# Designing a nanobody against a Clostridium prohead protease

The target is a prohead protease from Clostridium, and the sequence used here may be just one domain of it. The site combines a helical stretch with neighbouring strands and loops, and the binder is a 120-residue nanobody (VHH).

Target sequence: MNIKTILAKDLGDKRIIDIVGQHIYFLHKDEEEKCDTYIEYEVISNKDSDFAGNKVIANTSTIQVDIFSKKSYIVLEETIKEVLKEKDYYYFDGADLYEKNTGLFHCAMRFKKQIFIKKG

Starting nanobody: QVQLVESGGGLVQPGGSLRLSCAASGFTLSDYVASWVRQAPGEGFEWVSSILPSGTTIDGDSAKGRFTTSRDDAKNTLYLQMSNLQPEDTGVYYCATSPFFTGIKGFESWGQGTQVTVSS

In silico complex, binder last:
Amino acid sequence: MNIKTILAKDLGDKRIIDIVGQHIYFLHKDEEEKCDTYIEYEVISNKDSDFAGNKVIANTSTIQVDIFSKKSYIVLEETIKEVLKEKDYYYFDGADLYEKNTGLFHCAMRFKKQIFIKKG
Amino acid sequence: QVQLVESGGGLVQPGGSLRLSCAASGFTLSDYVASWVRQAPGEGFEWVSSILPSGTTIDGDSAKGRFTTSRDDAKNTLYLQMSNLQPEDTGVYYCATSPFFTGIKGFESWGQGTQVTVSS
Repeated sequence: MNIKTILAKDLGDKRIIDIVGQHIYFLHKDEEEKCDTYIEYEVISNKDSDFAGNKVIANTSTIQVDIFSKKSYIVLEETIKEVLKEKDYYYFDGADLYEKNTGLFHCAMRFKKQIFIKKG
Repeated sequence: QVQLVESGGGLVQPGGSLRLSCAASGFTLSDYVASWVRQAPGEGFEWVSSILPSGTTIDGDSAKGRFTTSRDDAKNTLYLQMSNLQPEDTGVYYCATSPFFTGIKGFESWGQGTQVTVSS
């Protein structure tokens, strides 16, 4: 199962969609897509992480979820953290930034997700 | 082979209803962001609605209150129930899919489309 498919399912939680609607974008939002608040997300790394015998039994992905907003993102930030925690993501790093070129507030969040591969 | 096949279009009078179907083969539709996109004569593409792997639906402005998007996972089929159709709804309706959230330009698979014509 591809981590990008899992991410689309997990970020498509109704609680997140109720806040941002369609404004979730893998890697990059096109300029013609207009909105006050949006999410970009990406896979930073994807590594095999555990072994049993000579077989890989888990894969660990590091993902980044970014909020860009003209206004406060606190509710969205907490919602994303809660939703992803319920789905077994581990939040481990983040930053609050200001994007001078666009005038947007920026919340960067990093999570780890481990996917166990059933031994066959 | 990945395939999307739309059906259910036709000629309808203003105020009428149609149900569009999009049968998917070669992949599991519920793993993807699945969308209806339309193109009026001489116009660009307009996003109509999406259903997410989570089952959550997102409606565009043209769809709110009139169109309902759904997915039958057992039949691997996407549906668009359209009601109160008006002449401005005339166009070719496509289903399109992507494993991740994207704008229209990022959809990976497209059907051939089904014509909807609304006229007196």

Numbering runs sequentially along each chain rather than following an antibody scheme. In the starting complex, the binder's CDR3 sets F101 among target A8, L11, G12, I24 and Y41. Binder F100 rests on target F26, and binder K105 forms a salt bridge with target E32. CDR2 covers target K9, G12, I17, G21 and Q22, with framework W47 also meeting Q22.

All structures and binding outcomes here come from computational prediction, not from lab measurement. Each variant is compared with its parent, meaning the best design up to that point.

## 1. F100->Q

With F100->Q in place, the target is predicted to be engaged worse than by the parent. The change replaces the CDR3 ring lying against target F26 with a flexible, polar amide. The variant has no reliable modelled pose, so glutamine's contacts are unknown. In this particular background, the ring may be helping to hold the binder in position. F100 stays.

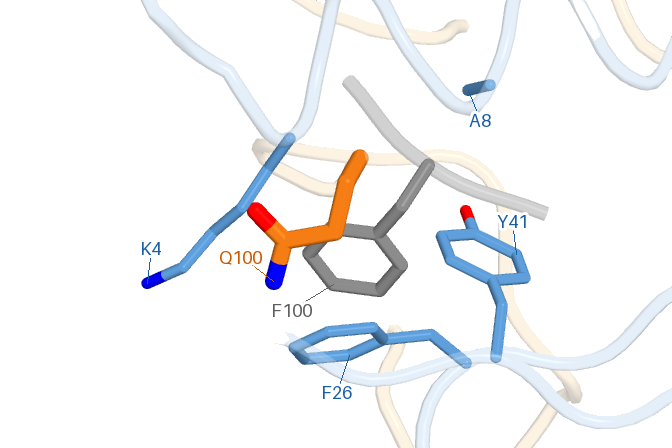
F100->Q near target K4, A8, F26 and Y41, with the old side chain in gray, the new one in orange and target residues in blue. Throughout, dashed lines are the polar contacts of just the one model drawn; the text goes by what most predictions agree on, which may be fewer bonds.

## 2. D31->E

Carrying D31->E, the binder is predicted to be impaired in binding relative to the parent. D31 in CDR1 touches T5 on the target helix. Glutamate keeps the charge and adds a methylene, yet the complex can no longer be placed with confidence. The extra length may fit poorly, but the contacts don't establish that. D31 is kept.

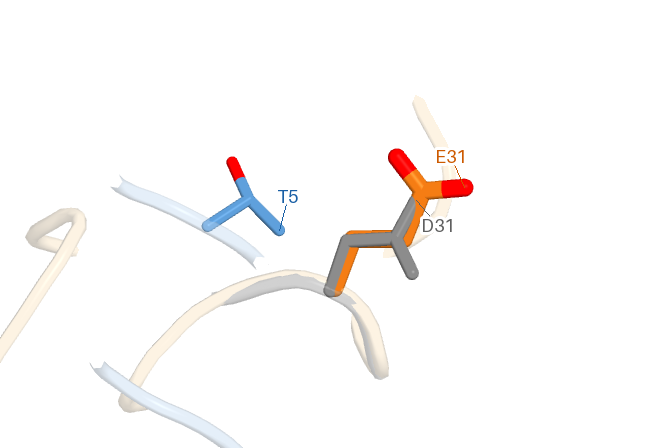
D31->E laid onto the parent's pose, beside target T5.

## 3. V33->M

Relative to the parent, V33->M makes the computed interaction neither appreciably stronger nor weaker. Neither side chain at this CDR1 position keeps a consistent contact with the target. Elsewhere, binder F100 picks up target K4 while binder P53 loses target K9, shifts that may roughly cancel. The change is not carried forward.

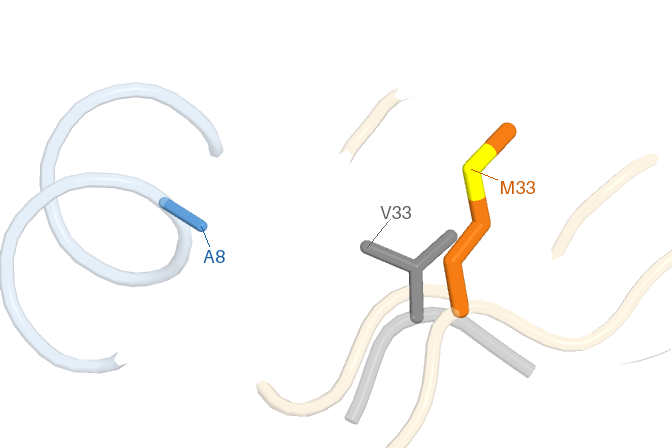
V33->M, shown with target A8.

## 4. P99->L + F100->D

Bottom line on P99->L + F100->D: poorer predicted binding. In the parent's CDR3, P99 only grazes target K4, T5 and A8, and F100 leans on target F26. The variant yields no trustworthy pose. Removing proline could loosen the loop, and a carboxylate could be costly beside an aromatic ring, but the effects can't be separated here. Both changes are dropped.

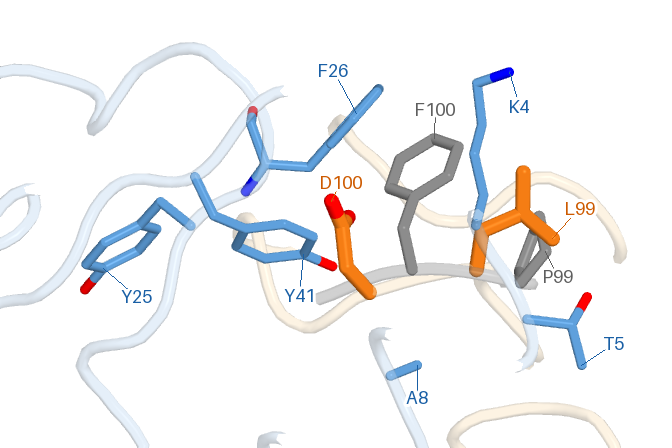
P99->L + F100->D laid onto the parent's pose, with target K4, T5, A8, Y25, F26 and Y41.

## 5. S54->G + F101->R

The binder bearing S54->G + F101->R is expected to engage the target less tightly than the parent does. S54 in CDR2 hydrogen-bonds to the backbone of target G12, and glycine has no hydroxyl to offer. Arginine brings a charge to the largely nonpolar pocket that binder F101 occupies. That looks unfavorable, but with a double change and an uncertain pose, neither can be singled out. The parent stands.

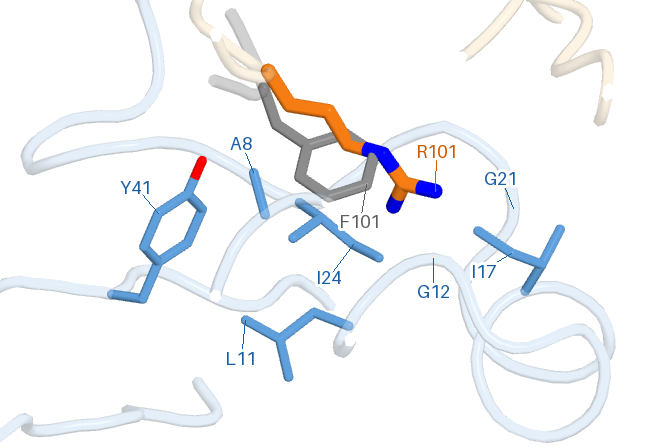
F101->R among target A8, L11, G12, I17, G21, I24 and Y41.

## 6. F101->S

With F101->S in place, the modelled binder engages the target worse than the parent does. Besides filling its pocket, F101 uses its backbone to hydrogen-bond with the backbone of target F26 and with target Y41. Serine could make those bonds in principle, but no dependable pose emerges. The ring's bulk probably helps seat the backbone where they can form. F101 remains.

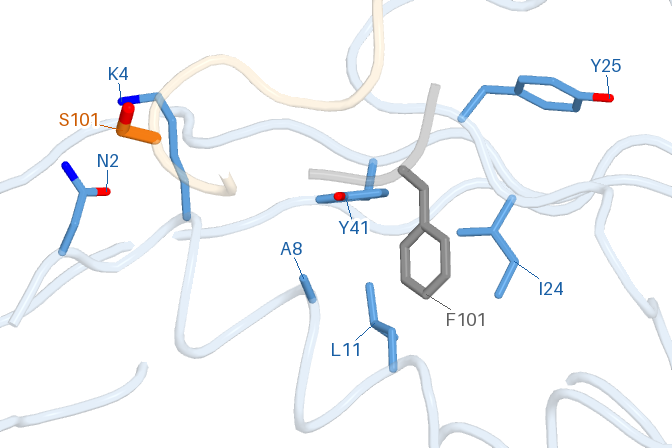
F101->S laid onto the parent's pose, with target residues including A8, L11, I24 and Y41.

## 7. P99->Q

Carrying P99->Q, the binder has weaker predicted binding than the parent. Proline's contact with target K4, T5 and A8 is marginal, yet the glutamine variant can't be positioned reliably. Since proline restricts backbone rotation, its likely job is to shape CDR3 just ahead of binder F100 and F101. That reading is also consistent with variant 4. P99 is retained.

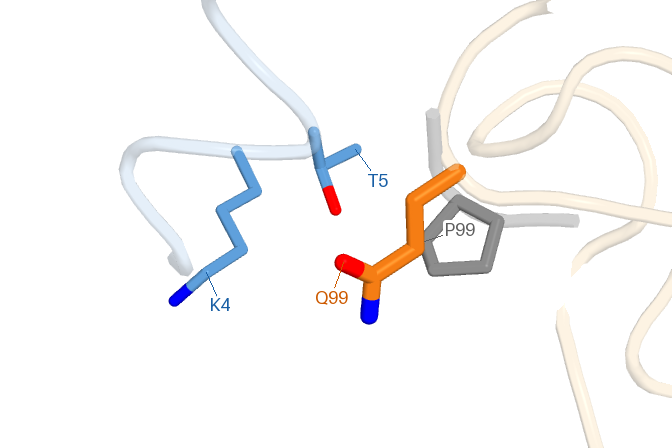
P99->Q laid onto the parent's pose, next to target K4 and T5.

## 8. F101->I

Relative to the parent, F101->I makes the predicted interaction weaker. Isoleucine is hydrophobic, so it might seem a fair partner for target A8, L11 and I24, but the binding mode becomes uncertain. It is shorter than phenylalanine and branches close to the backbone, which suggests that the pocket needs the ring's reach and flat shape too. The starting design is still the parent.

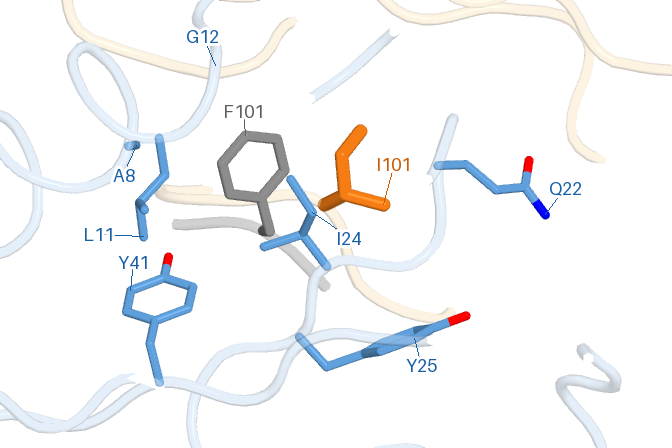
F101->I laid onto the parent's pose, with target residues including A8, L11, G12, I24 and Y41.

## 9. V33->L + P53->F

Bottom line on V33->L + P53->F: greatly improved predicted binding. In CDR2, P53 touches only target K9, whereas F53 lies across both A8 and K9. An alanine methyl and the hydrocarbon stem of a lysine make a reasonable bed for a ring. Binder L33, like the valine before it, has no persistent target contact.

The wider interface shifts as well. The backbone of binder I104 gains a hydrogen bond to target E33. Binder S54 and T56 lose their bonds to the target G12 backbone, and T56 comes off target I17. The new ring is a plausible source of the gain, though L33 could contribute indirectly. Both changes go into the new parent.

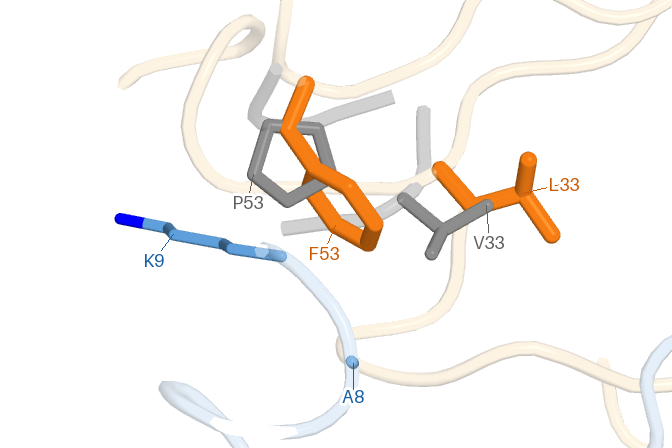
V33->L + P53->F, shown with target A8 and K9.

## 10. F53->L

The binder bearing F53->L is computed to engage the target less tightly than the parent does. Leucine holds on to target K9 but loses A8. The hydrogen bond from binder S54 to the target G12 backbone returns, apparently without making up the difference. Because L33 is present in both designs, this supports a role for the ring itself, probably through broader coverage of the helix. F53 stays.

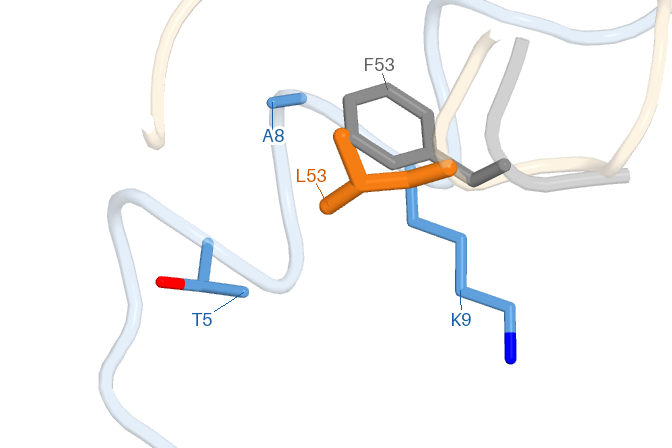
F53->L beside target T5, A8 and K9.

## 11. F101->T

With F101->T in place, predicted engagement of the target is far worse than with the parent. Threonine is small, branched and partly polar, so it seems ill suited to spanning the space between the target helix and strand residues I24 and Y41. No convincing pose is found. Even the improved parent appears to depend on F101, which is kept.

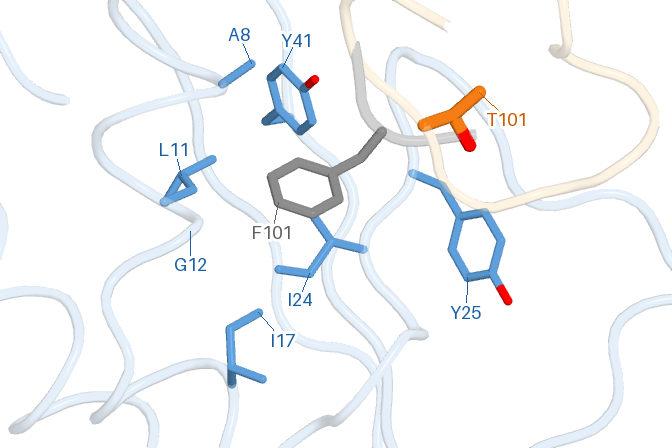
F101->T laid onto the parent's pose, with target residues including A8, L11, G12, I24 and Y41.

## 12. I58->Q

Carrying I58->Q, the binder is severely impaired in modelled binding compared with the parent. I58 in CDR2 nestles against target I17, G21 and Q22, while the glutamine variant has no well-defined placement. A compact hydrophobic residue probably suits this patch better than a flexible amide, which needs hydrogen-bond partners once it leaves water. The change is discarded.

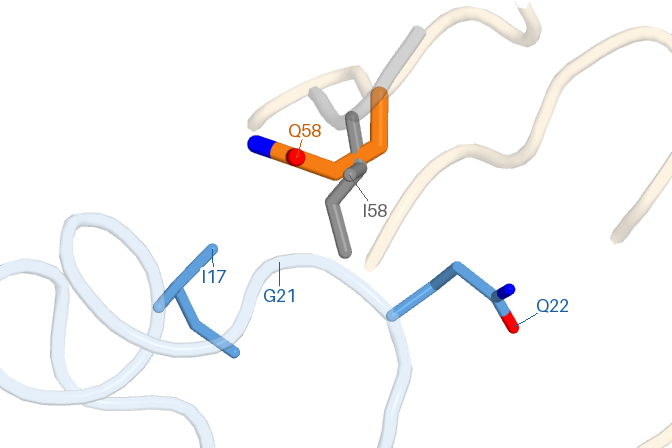
I58->Q with target I17, G21 and Q22.

## 13. F100->Q

Relative to the parent, F100->Q makes the predicted interaction much stronger. Glutamine preserves the contact that phenylalanine has with target F26 and also lies against target K4. It adds hydrogen bonds to the K4 backbone and to target Y41, which a phenyl ring cannot supply.

This is the same change that fares worse in variant 1. The only difference in background is V33->L + P53->F, which may settle the binder so that the amide can reach its partners. A change's value can depend on the rest of the interface. Q100 joins the parent.

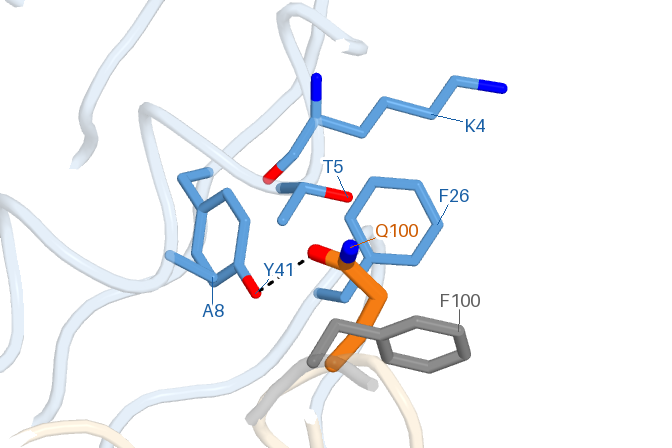
F100->Q among target K4, T5, A8, F26 and Y41.

## 14. T56->L

Bottom line on T56->L: improved computed binding. Since variant 9, this CDR2 threonine has had no stable contact with the target. Leucine reaches target K14 and I17, where its longer nonpolar side chain suits the lysine stem and the isoleucine. With the threonine's hydrogen bond already gone, there is presumably little to lose by removing the hydroxyl. L56 is carried forward.

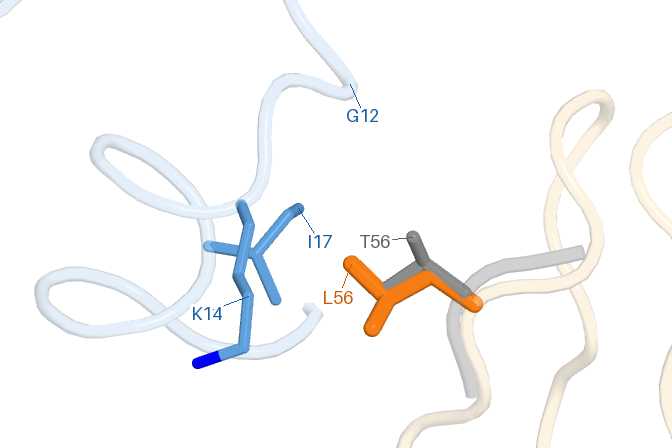
T56->L near target G12, K14 and I17.

## 15. I58->F

The binder bearing I58->F is predicted to engage the target far less tightly than the parent does. Phenylalanine still meets target G21 and Q22 but loses I17, despite being larger. Taken with variant 12, this suggests that position 58 needs a particular shape against I17, and that hydrophobicity alone is not enough. I58 remains.

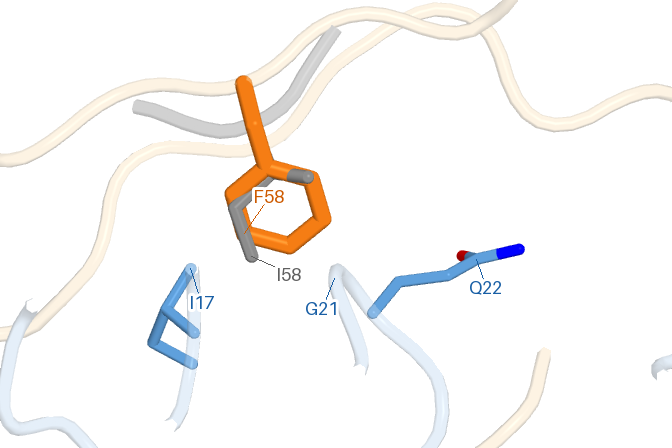
I58->F beside target I17, G21 and Q22.

## 16. T102->W

With T102->W in place, the target is expected to be engaged far worse than by the parent. T102 in CDR3 just brushes target I24 and Y25, and the tryptophan variant gives no credible pose. A large indole may crowd the strand or displace the neighbouring binder F101. Light contact need not mean spare room. The parent is unchanged.

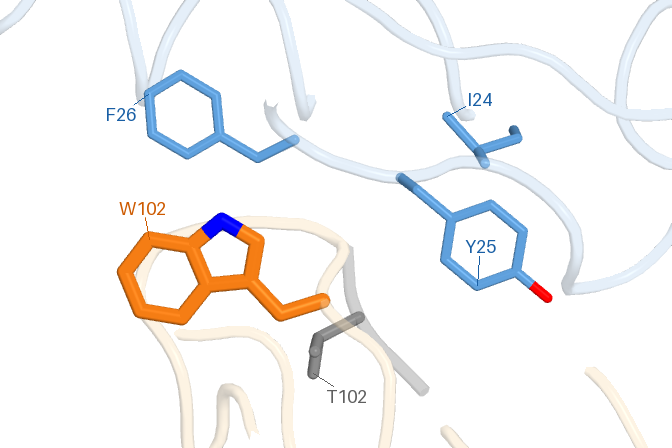
T102->W with target I24, Y25 and F26.

## The resulting design

The best design overall is variant 14, which carries V33->L + P53->F + T56->L + F100->Q. It is predicted to bind far better than the starting nanobody, and its interface is modelled with confidence.

Final sequence: QVQLVESGGGLVQPGGSLRLSCAASGFTLSDYLASWVRQAPGEGFEWVSSILFSGLTIDGDSAKGRFTTSRDDAKNTLYLQMSNLQPEDTGVYYCATSPQFTGIKGFESWGQGTQVTVSS

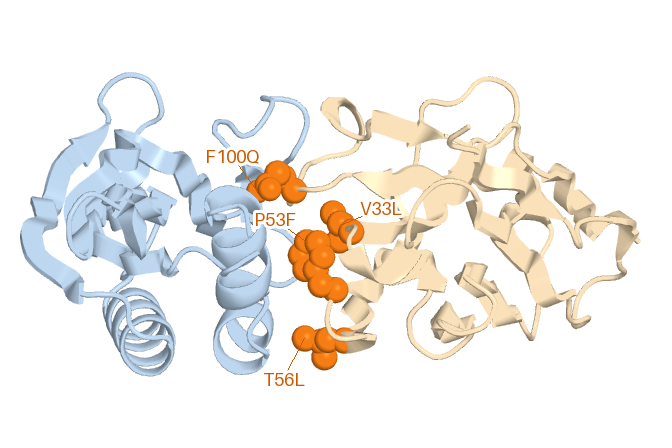
The whole final complex, with the target in pale blue, the binder in pale orange and the side chains that differ from the start as orange spheres.

## What this target wants from a binder

In CDR3, the predictions favor phenylalanine at 101, with its ring among target A8, G12, I24 and Y41 and its backbone paired with target F26. They favor glutamine at 100 for bonding to target K4 and Y41, though only with binder L33 and F53 present. At the loop's polar edge, the I104 backbone bonds to target E33, and K105 touches target D30 and pairs with E32. Those binder positions are untested, as is framework W47 against target Q22.

In CDR2, the predictions favor well-fitted nonpolar side chains: a ring at 53 over target A8 and K9, leucine at 56 against K14 and I17, and isoleucine at 58 against I17, G21 and Q22.

They argue against smaller or polar replacements for binder F101, an amide or a ring at 58, and tryptophan at 102. In the starting background, they also disfavor replacing P99 or lengthening D31, even though both make only limited contact with the target.